# Substitutions in an antibody Fv designed against a CBS domain protein

The target is a CBS domain protein from Pseudonocardiaceae.

Target sequence: MSPTSTPSAAATTAVREVVDRNLATVEPDATLQDVAEELALDEIGVVVVQHGHEPIGLISERDLVTVLASGGDLETQATDLMTVDLVTAGEDTSVADVGRLMVDARVRHVLVRGPGERDDPDNGPVTGIVSMRDVVRFLLDDLG

Starting Fv, with heavy chain (HC) and light chain (LC) each numbered sequentially: VH: EVTLKESGPALVKPTQTLTLTCTFSGFSASNSTGLLGWIRQPPGKALEWLANILGKDFNFYNPSLKNRLTISKDTSKNQVVLTMTNMDPVDTATYYCARSKYNAFDVWGQGTMVTVSS VL: DIQMTQSPSSLSASVGDRVTITCLASEDIDNALAWYQQKPGKAPKLLIYAADNLESGVPSRFSGSGSGTDYTLTISSLQPEDFATYYCQQHKVSLWTFGGGTKVEIK

All structures and binding outcomes described here are computed predictions, not measurements.

(1) Predicted binding after HC S28R is about the same as for the starting design. In CDR-H1, serine only grazes target D120, whereas arginine forms a salt bridge with it and a hydrogen bond to the backbone of target D119. The cost of desolvating and ordering a long side chain may offset these bonds. The starting design remains the current lead.

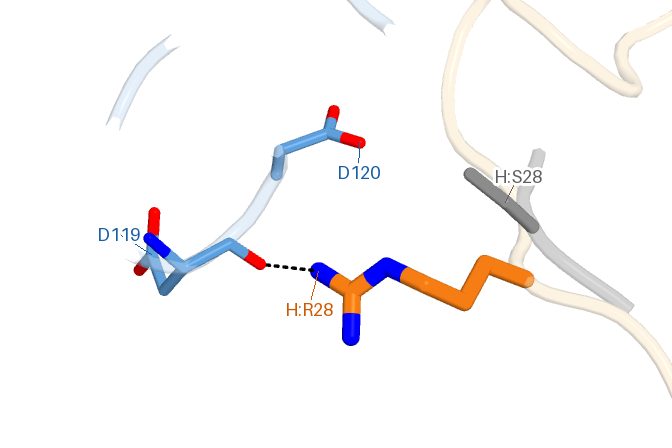
HC S28R beside target D119 and D120, with the old side chain in gray, the new one in orange and target residues in blue. The close-ups each come from a single predicted structure, whose polar contacts are dashed; the text goes by what most predictions agree on, which may be fewer bonds.

(2) Here LC N31Y raises predicted binding. The CDR-L1 asparagine has no consistent partner, while tyrosine lies against target R106. An aromatic ring suits the flat guanidinium group and aliphatic stem of arginine, which probably outweighs two losses elsewhere: the backbone hydrogen bond from HC Y102 to target D85, and the contact of LC V93 with target L81. This mutant becomes the current lead.

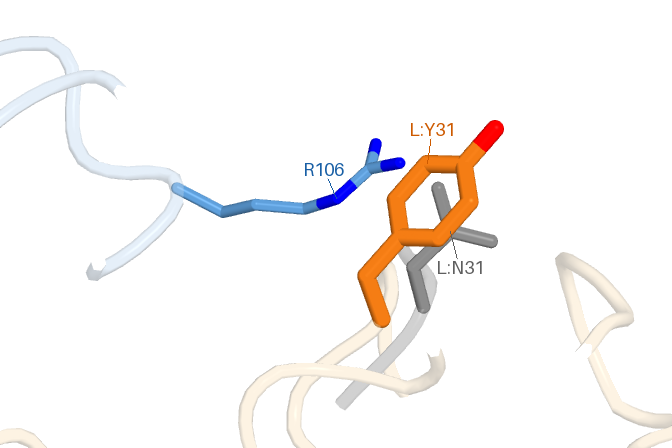
LC N31Y with target R106.

(3) According to the structural model, HC F58H sharply decreases binding to the target. The CDR-H2 phenylalanine rests against target P28, H51 and I56, but the histidine mutant cannot be placed reliably on the target. A smaller, more polar ring may suit this largely nonpolar patch poorly. Phenylalanine stays.

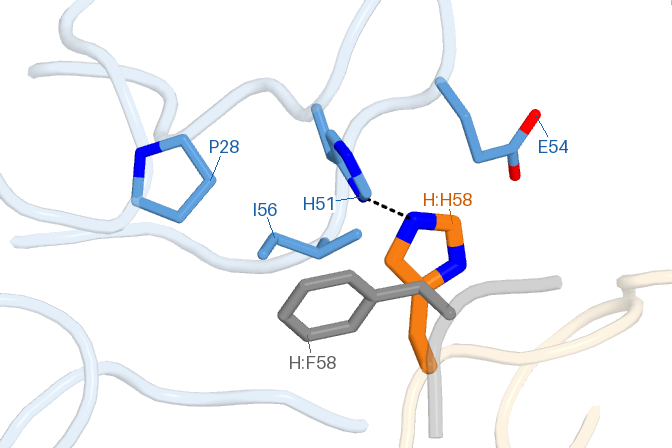
HC F58H with target P28, H51, E54 and I56.

(4) For binding to the target, HC F60I is predicted to be beneficial. Phenylalanine at this CDR-H2 position touches target M82 and V84, while isoleucine makes no persistent contact. However, HC L54 now meets target V84, and HC Y102 regains its backbone hydrogen bond to target D85. Removing the bulky ring may let neighboring residues settle more closely. The substitution is carried forward with LC N31Y.

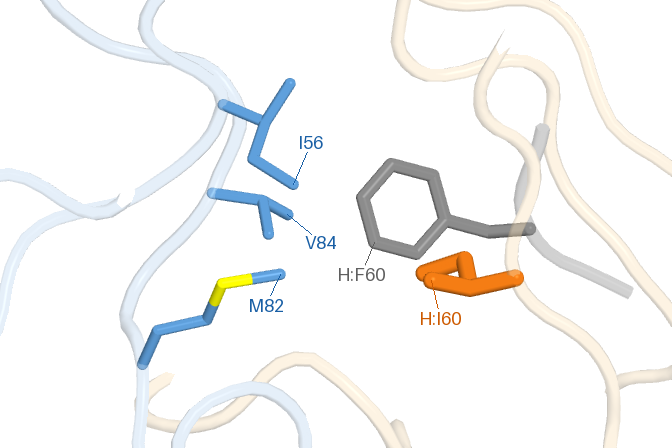
HC F60I with target I56, M82 and V84.

(5) Computed binding after LC Y31P is much weaker than for the current lead. Proline still contacts target R106, as tyrosine does, but the adjacent LC D30 loses its salt bridge to target R108. Proline lacks a broad aromatic face and restricts the backbone, so it plausibly disturbs how CDR-L1 presents that acidic neighbor. Tyrosine is retained.

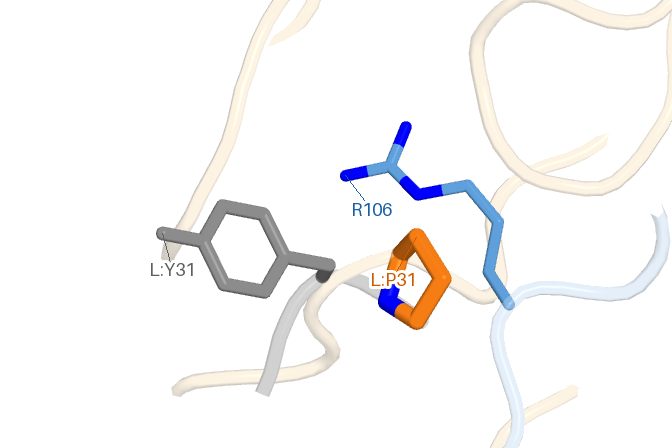
LC Y31P with target R106.

(6) Here HC F58Y keeps modelled binding roughly steady. Tyrosine preserves the contacts with target P28, H51 and I56, though not the one that phenylalanine makes with target T79 in the current lead. The shared six-membered ring appears to be what matters, with the hydroxyl adding no evident benefit. The substitution is not kept.

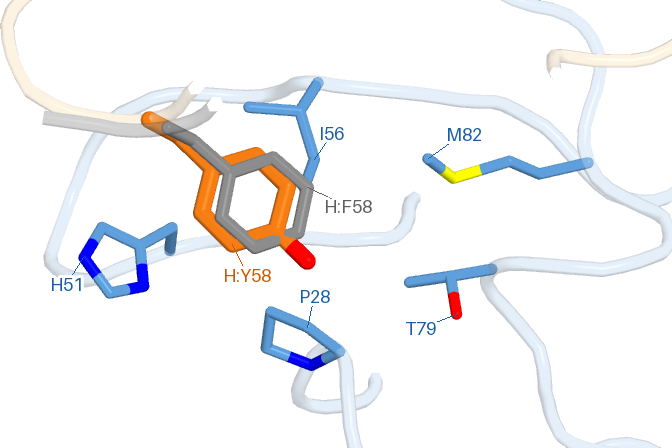
HC F58Y with target P28, H51, I56, T79 and M82.

(7) According to the structural model, LC D52E leaves binding essentially unaffected. Both acids form a salt bridge from CDR-L2 to target R106, and the longer glutamate also leans against that arginine. The negative charge seems to be the useful feature, and either length delivers it. The current lead keeps aspartate.

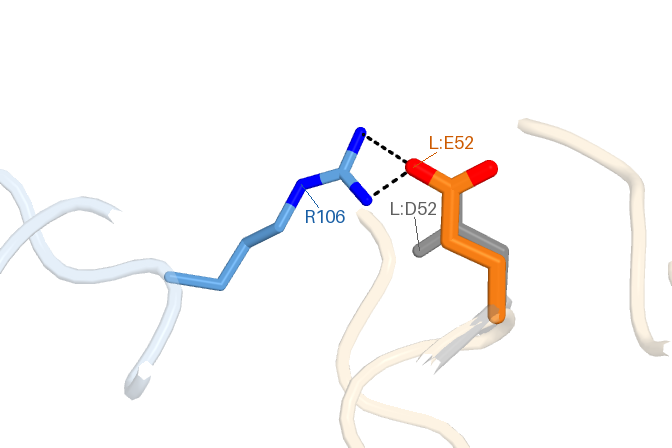
LC D52E with target R106.

(8) For predicted binding, HC F58T is detrimental. Threonine reaches only target I56, giving up the contacts of phenylalanine with target P28, H51 and T79. It is probably too short to span the patch. Histidine fares worse despite being larger than threonine, so size alone does not account for the preference here. Phenylalanine is retained.

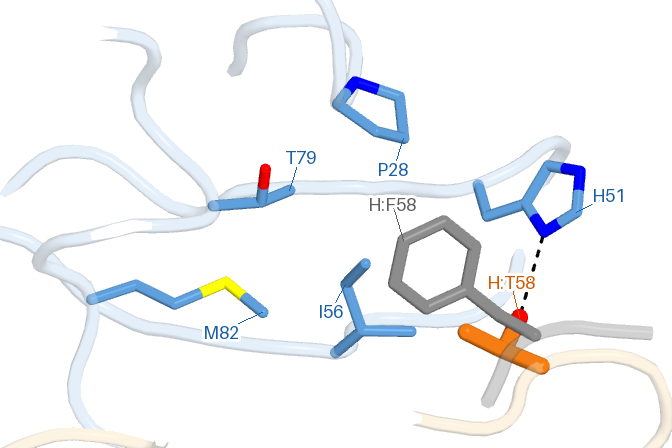
HC F58T with target P28, H51, I56, T79 and M82.

(9) Binding after LC S94R is expected to be weaker. In CDR-L3, serine hydrogen-bonds to the backbone of target T79, pairs its own backbone with that of target M82, and touches target V84. Arginine exchanges these interactions for packing against target T79 and D80 and a salt bridge to the latter. The new charge pair apparently cannot replace the close backbone fit that a small residue allows, and serine stays.

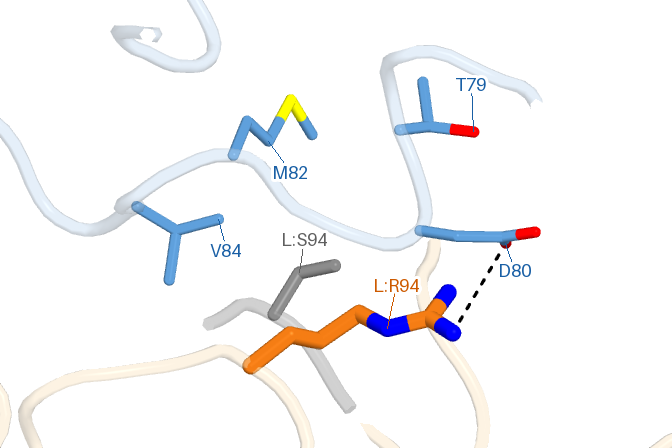
LC S94R with target T79, D80, M82 and V84.

(10) Here HC S30T keeps predicted binding about level. Serine and threonine alike only brush target D120 and N123 from CDR-H1. The added methyl group finds no new partner, consistent with a loosely engaged position. The current lead is unchanged.

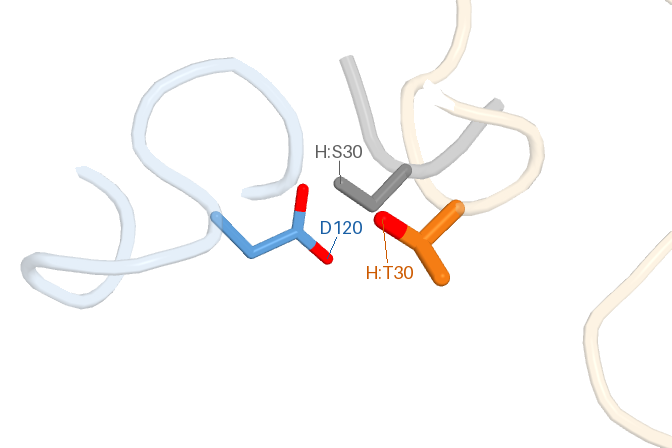
HC S30T with target D120.

(11) According to the structural model, HC Y102I decreases binding to the target. Isoleucine in this CDR-H3 position preserves the backbone hydrogen bond to target D85 and the contact with target A105, but lacks tyrosine's contact with target V87. LC S94 also loses touch with target V84. The longer aromatic side chain likely covers this nonpolar surface more fully, and it is retained.

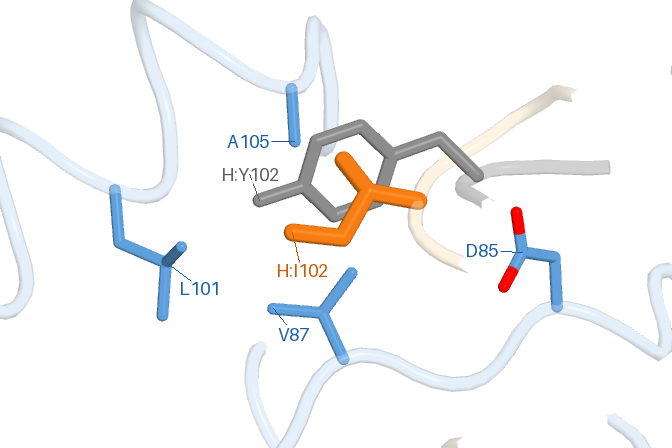
HC Y102I with target D85, V87, L101 and A105.

(12) For computed binding, LC Y31W is approximately neutral. Tryptophan lies against target R106 just as tyrosine does. Taken with the asparagine and proline results, this suggests that an aromatic face is useful here, but that enlarging it brings nothing further. The current lead keeps tyrosine.

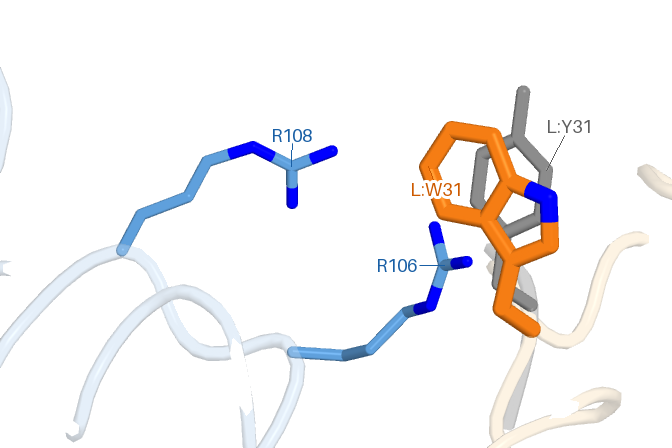
LC Y31W with target R106 and R108.

(13) Predicted binding after HC L54K is far weaker. The CDR-H2 leucine sits against target V84, whereas the lysine mutant yields no dependable model of the complex, so its contacts are unknown. A likely cause is the penalty for placing a charged amine against a hydrophobic surface. Leucine stays.

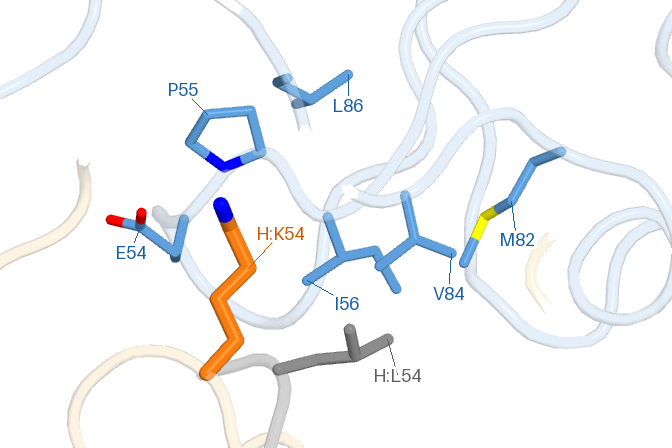
HC L54K with target E54, P55, I56, M82, V84 and L86.

(14) Here LC E27H leaves modelled binding about where it was. The CDR-L1 glutamate skims target T66 and S70. Histidine makes firmer contact with target S70, while LC S94 loses its contact with target V84. These changes may cancel, or each may matter little. The mutant is not carried forward.

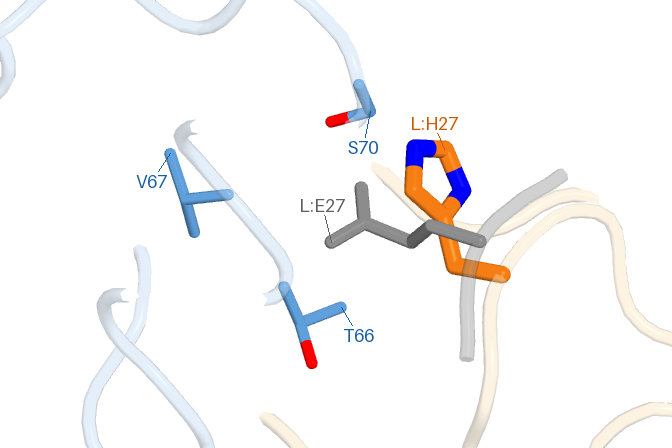
LC E27H with target T66, V67 and S70.

(15) According to the structural model, HC N103V leaves binding largely unaffected. The CDR-H3 asparagine presses against target V84 and D85, hydrogen-bonds to the backbone of the former, and bonds through its own backbone to the latter. Valine only grazes target D85 and A105. HC Y102 also loses its backbone bond to target D85, and LC S94 its contact with target V84. The contacts do not explain why these losses cost so little. The current lead is unchanged.

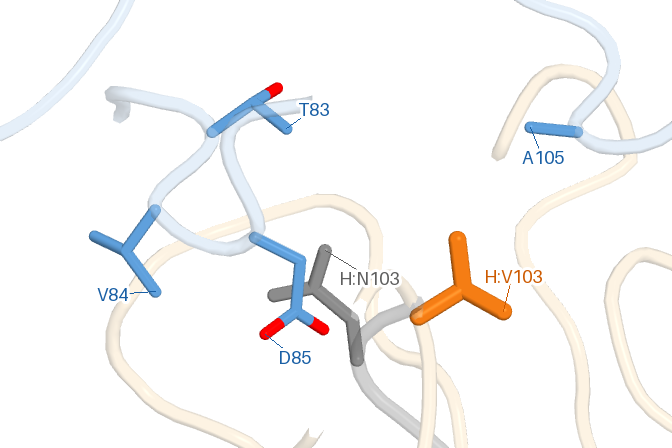
HC N103V with target T83, V84, D85 and A105.

(16) For binding to the target, HC N103G is predicted to be highly beneficial. Glycine gives up the side-chain contacts of asparagine but keeps the backbone hydrogen bond to target D85. LC W96 gains a contact with that aspartate, while HC F58 loses its contact with target T79. One interpretation is that a side chain here crowds the interface: asparagine's bonds come with strain, valine offers no net relief, and glycine makes room while preserving the backbone bond. This mutant becomes the current lead.

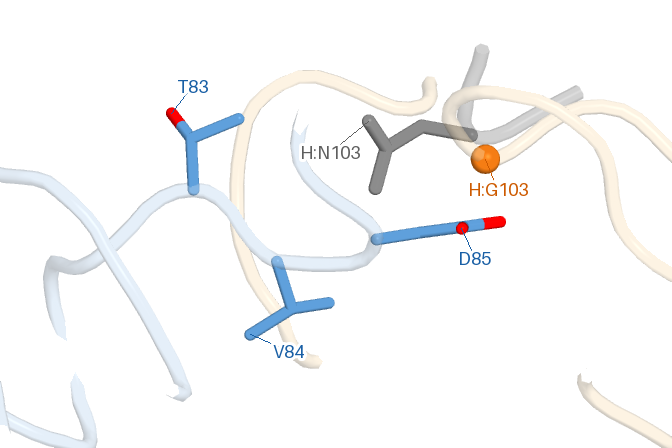
HC N103G with target T83, V84 and D85.

(17) Computed binding after HC L54I is about the same. Isoleucine contacts target V84 as leucine does, although HC S32 loses a hydrogen bond to target N123. Set beside the lysine result, this suggests that the position needs nonpolar character more than a particular branching pattern. Leucine is retained.

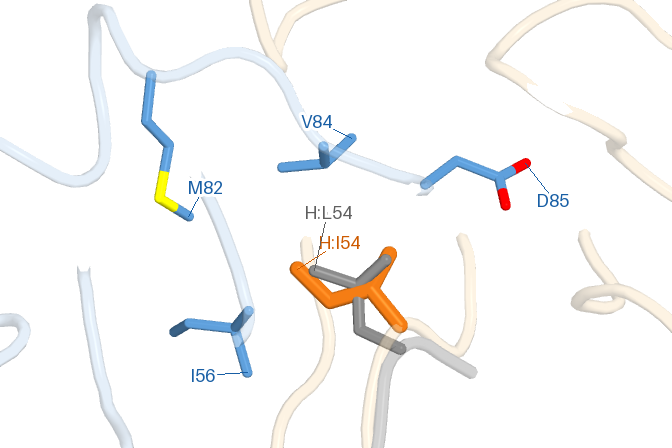
HC L54I with target I56, M82, V84 and D85.

The best design overall is mutant 16, which combines LC N31Y, HC F60I and HC N103G. It is predicted to bind far better than the starting design, and its interface is modelled with confidence.

Final sequence: VH: EVTLKESGPALVKPTQTLTLTCTFSGFSASNSTGLLGWIRQPPGKALEWLANILGKDFNIYNPSLKNRLTISKDTSKNQVVLTMTNMDPVDTATYYCARSKYGAFDVWGQGTMVTVSS VL: DIQMTQSPSSLSASVGDRVTITCLASEDIDYALAWYQQKPGKAPKLLIYAADNLESGVPSRFSGSGSGTDYTLTISSLQPEDFATYYCQQHKVSLWTFGGGTKVEIK

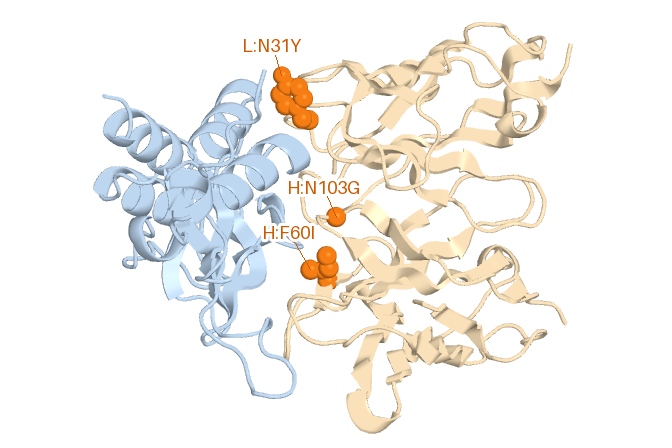
The final complex, with the target in pale blue, the Fv in pale orange and the substitutions LC N31Y, HC F60I and HC N103G as orange spheres.

The predictions favor a binder that fits closely around target V84 and D85. The aspartate accepts hydrogen bonds from HC S100 and the backbones of HC K101, Y102 and G103, while HC L54 and LC W96 cover the valine. Less bulk is favored nearby, with glycine at HC 103 and isoleucine in place of phenylalanine at HC 60. HC 54 takes leucine or isoleucine, and a small serine suits LC 94 beside the target backbone.

Aromatic side chains are favored at HC 58 (phenylalanine or tyrosine, against target P28, H51 and I56), HC 102 (tyrosine, against target V87, L101 and A105) and LC 31 (tyrosine or tryptophan, against target R106). The acidic LC D28, D30 and D52 complement the basic patch of target R62, R106 and R108, although no mutant tests removing these charges.

The predictions disfavor histidine or threonine at HC 58, lysine at HC 54, isoleucine at HC 102, proline at LC 31 and arginine at LC 94. Extra contacts from HC 28 or LC 27 bring no clear gain in predicted binding.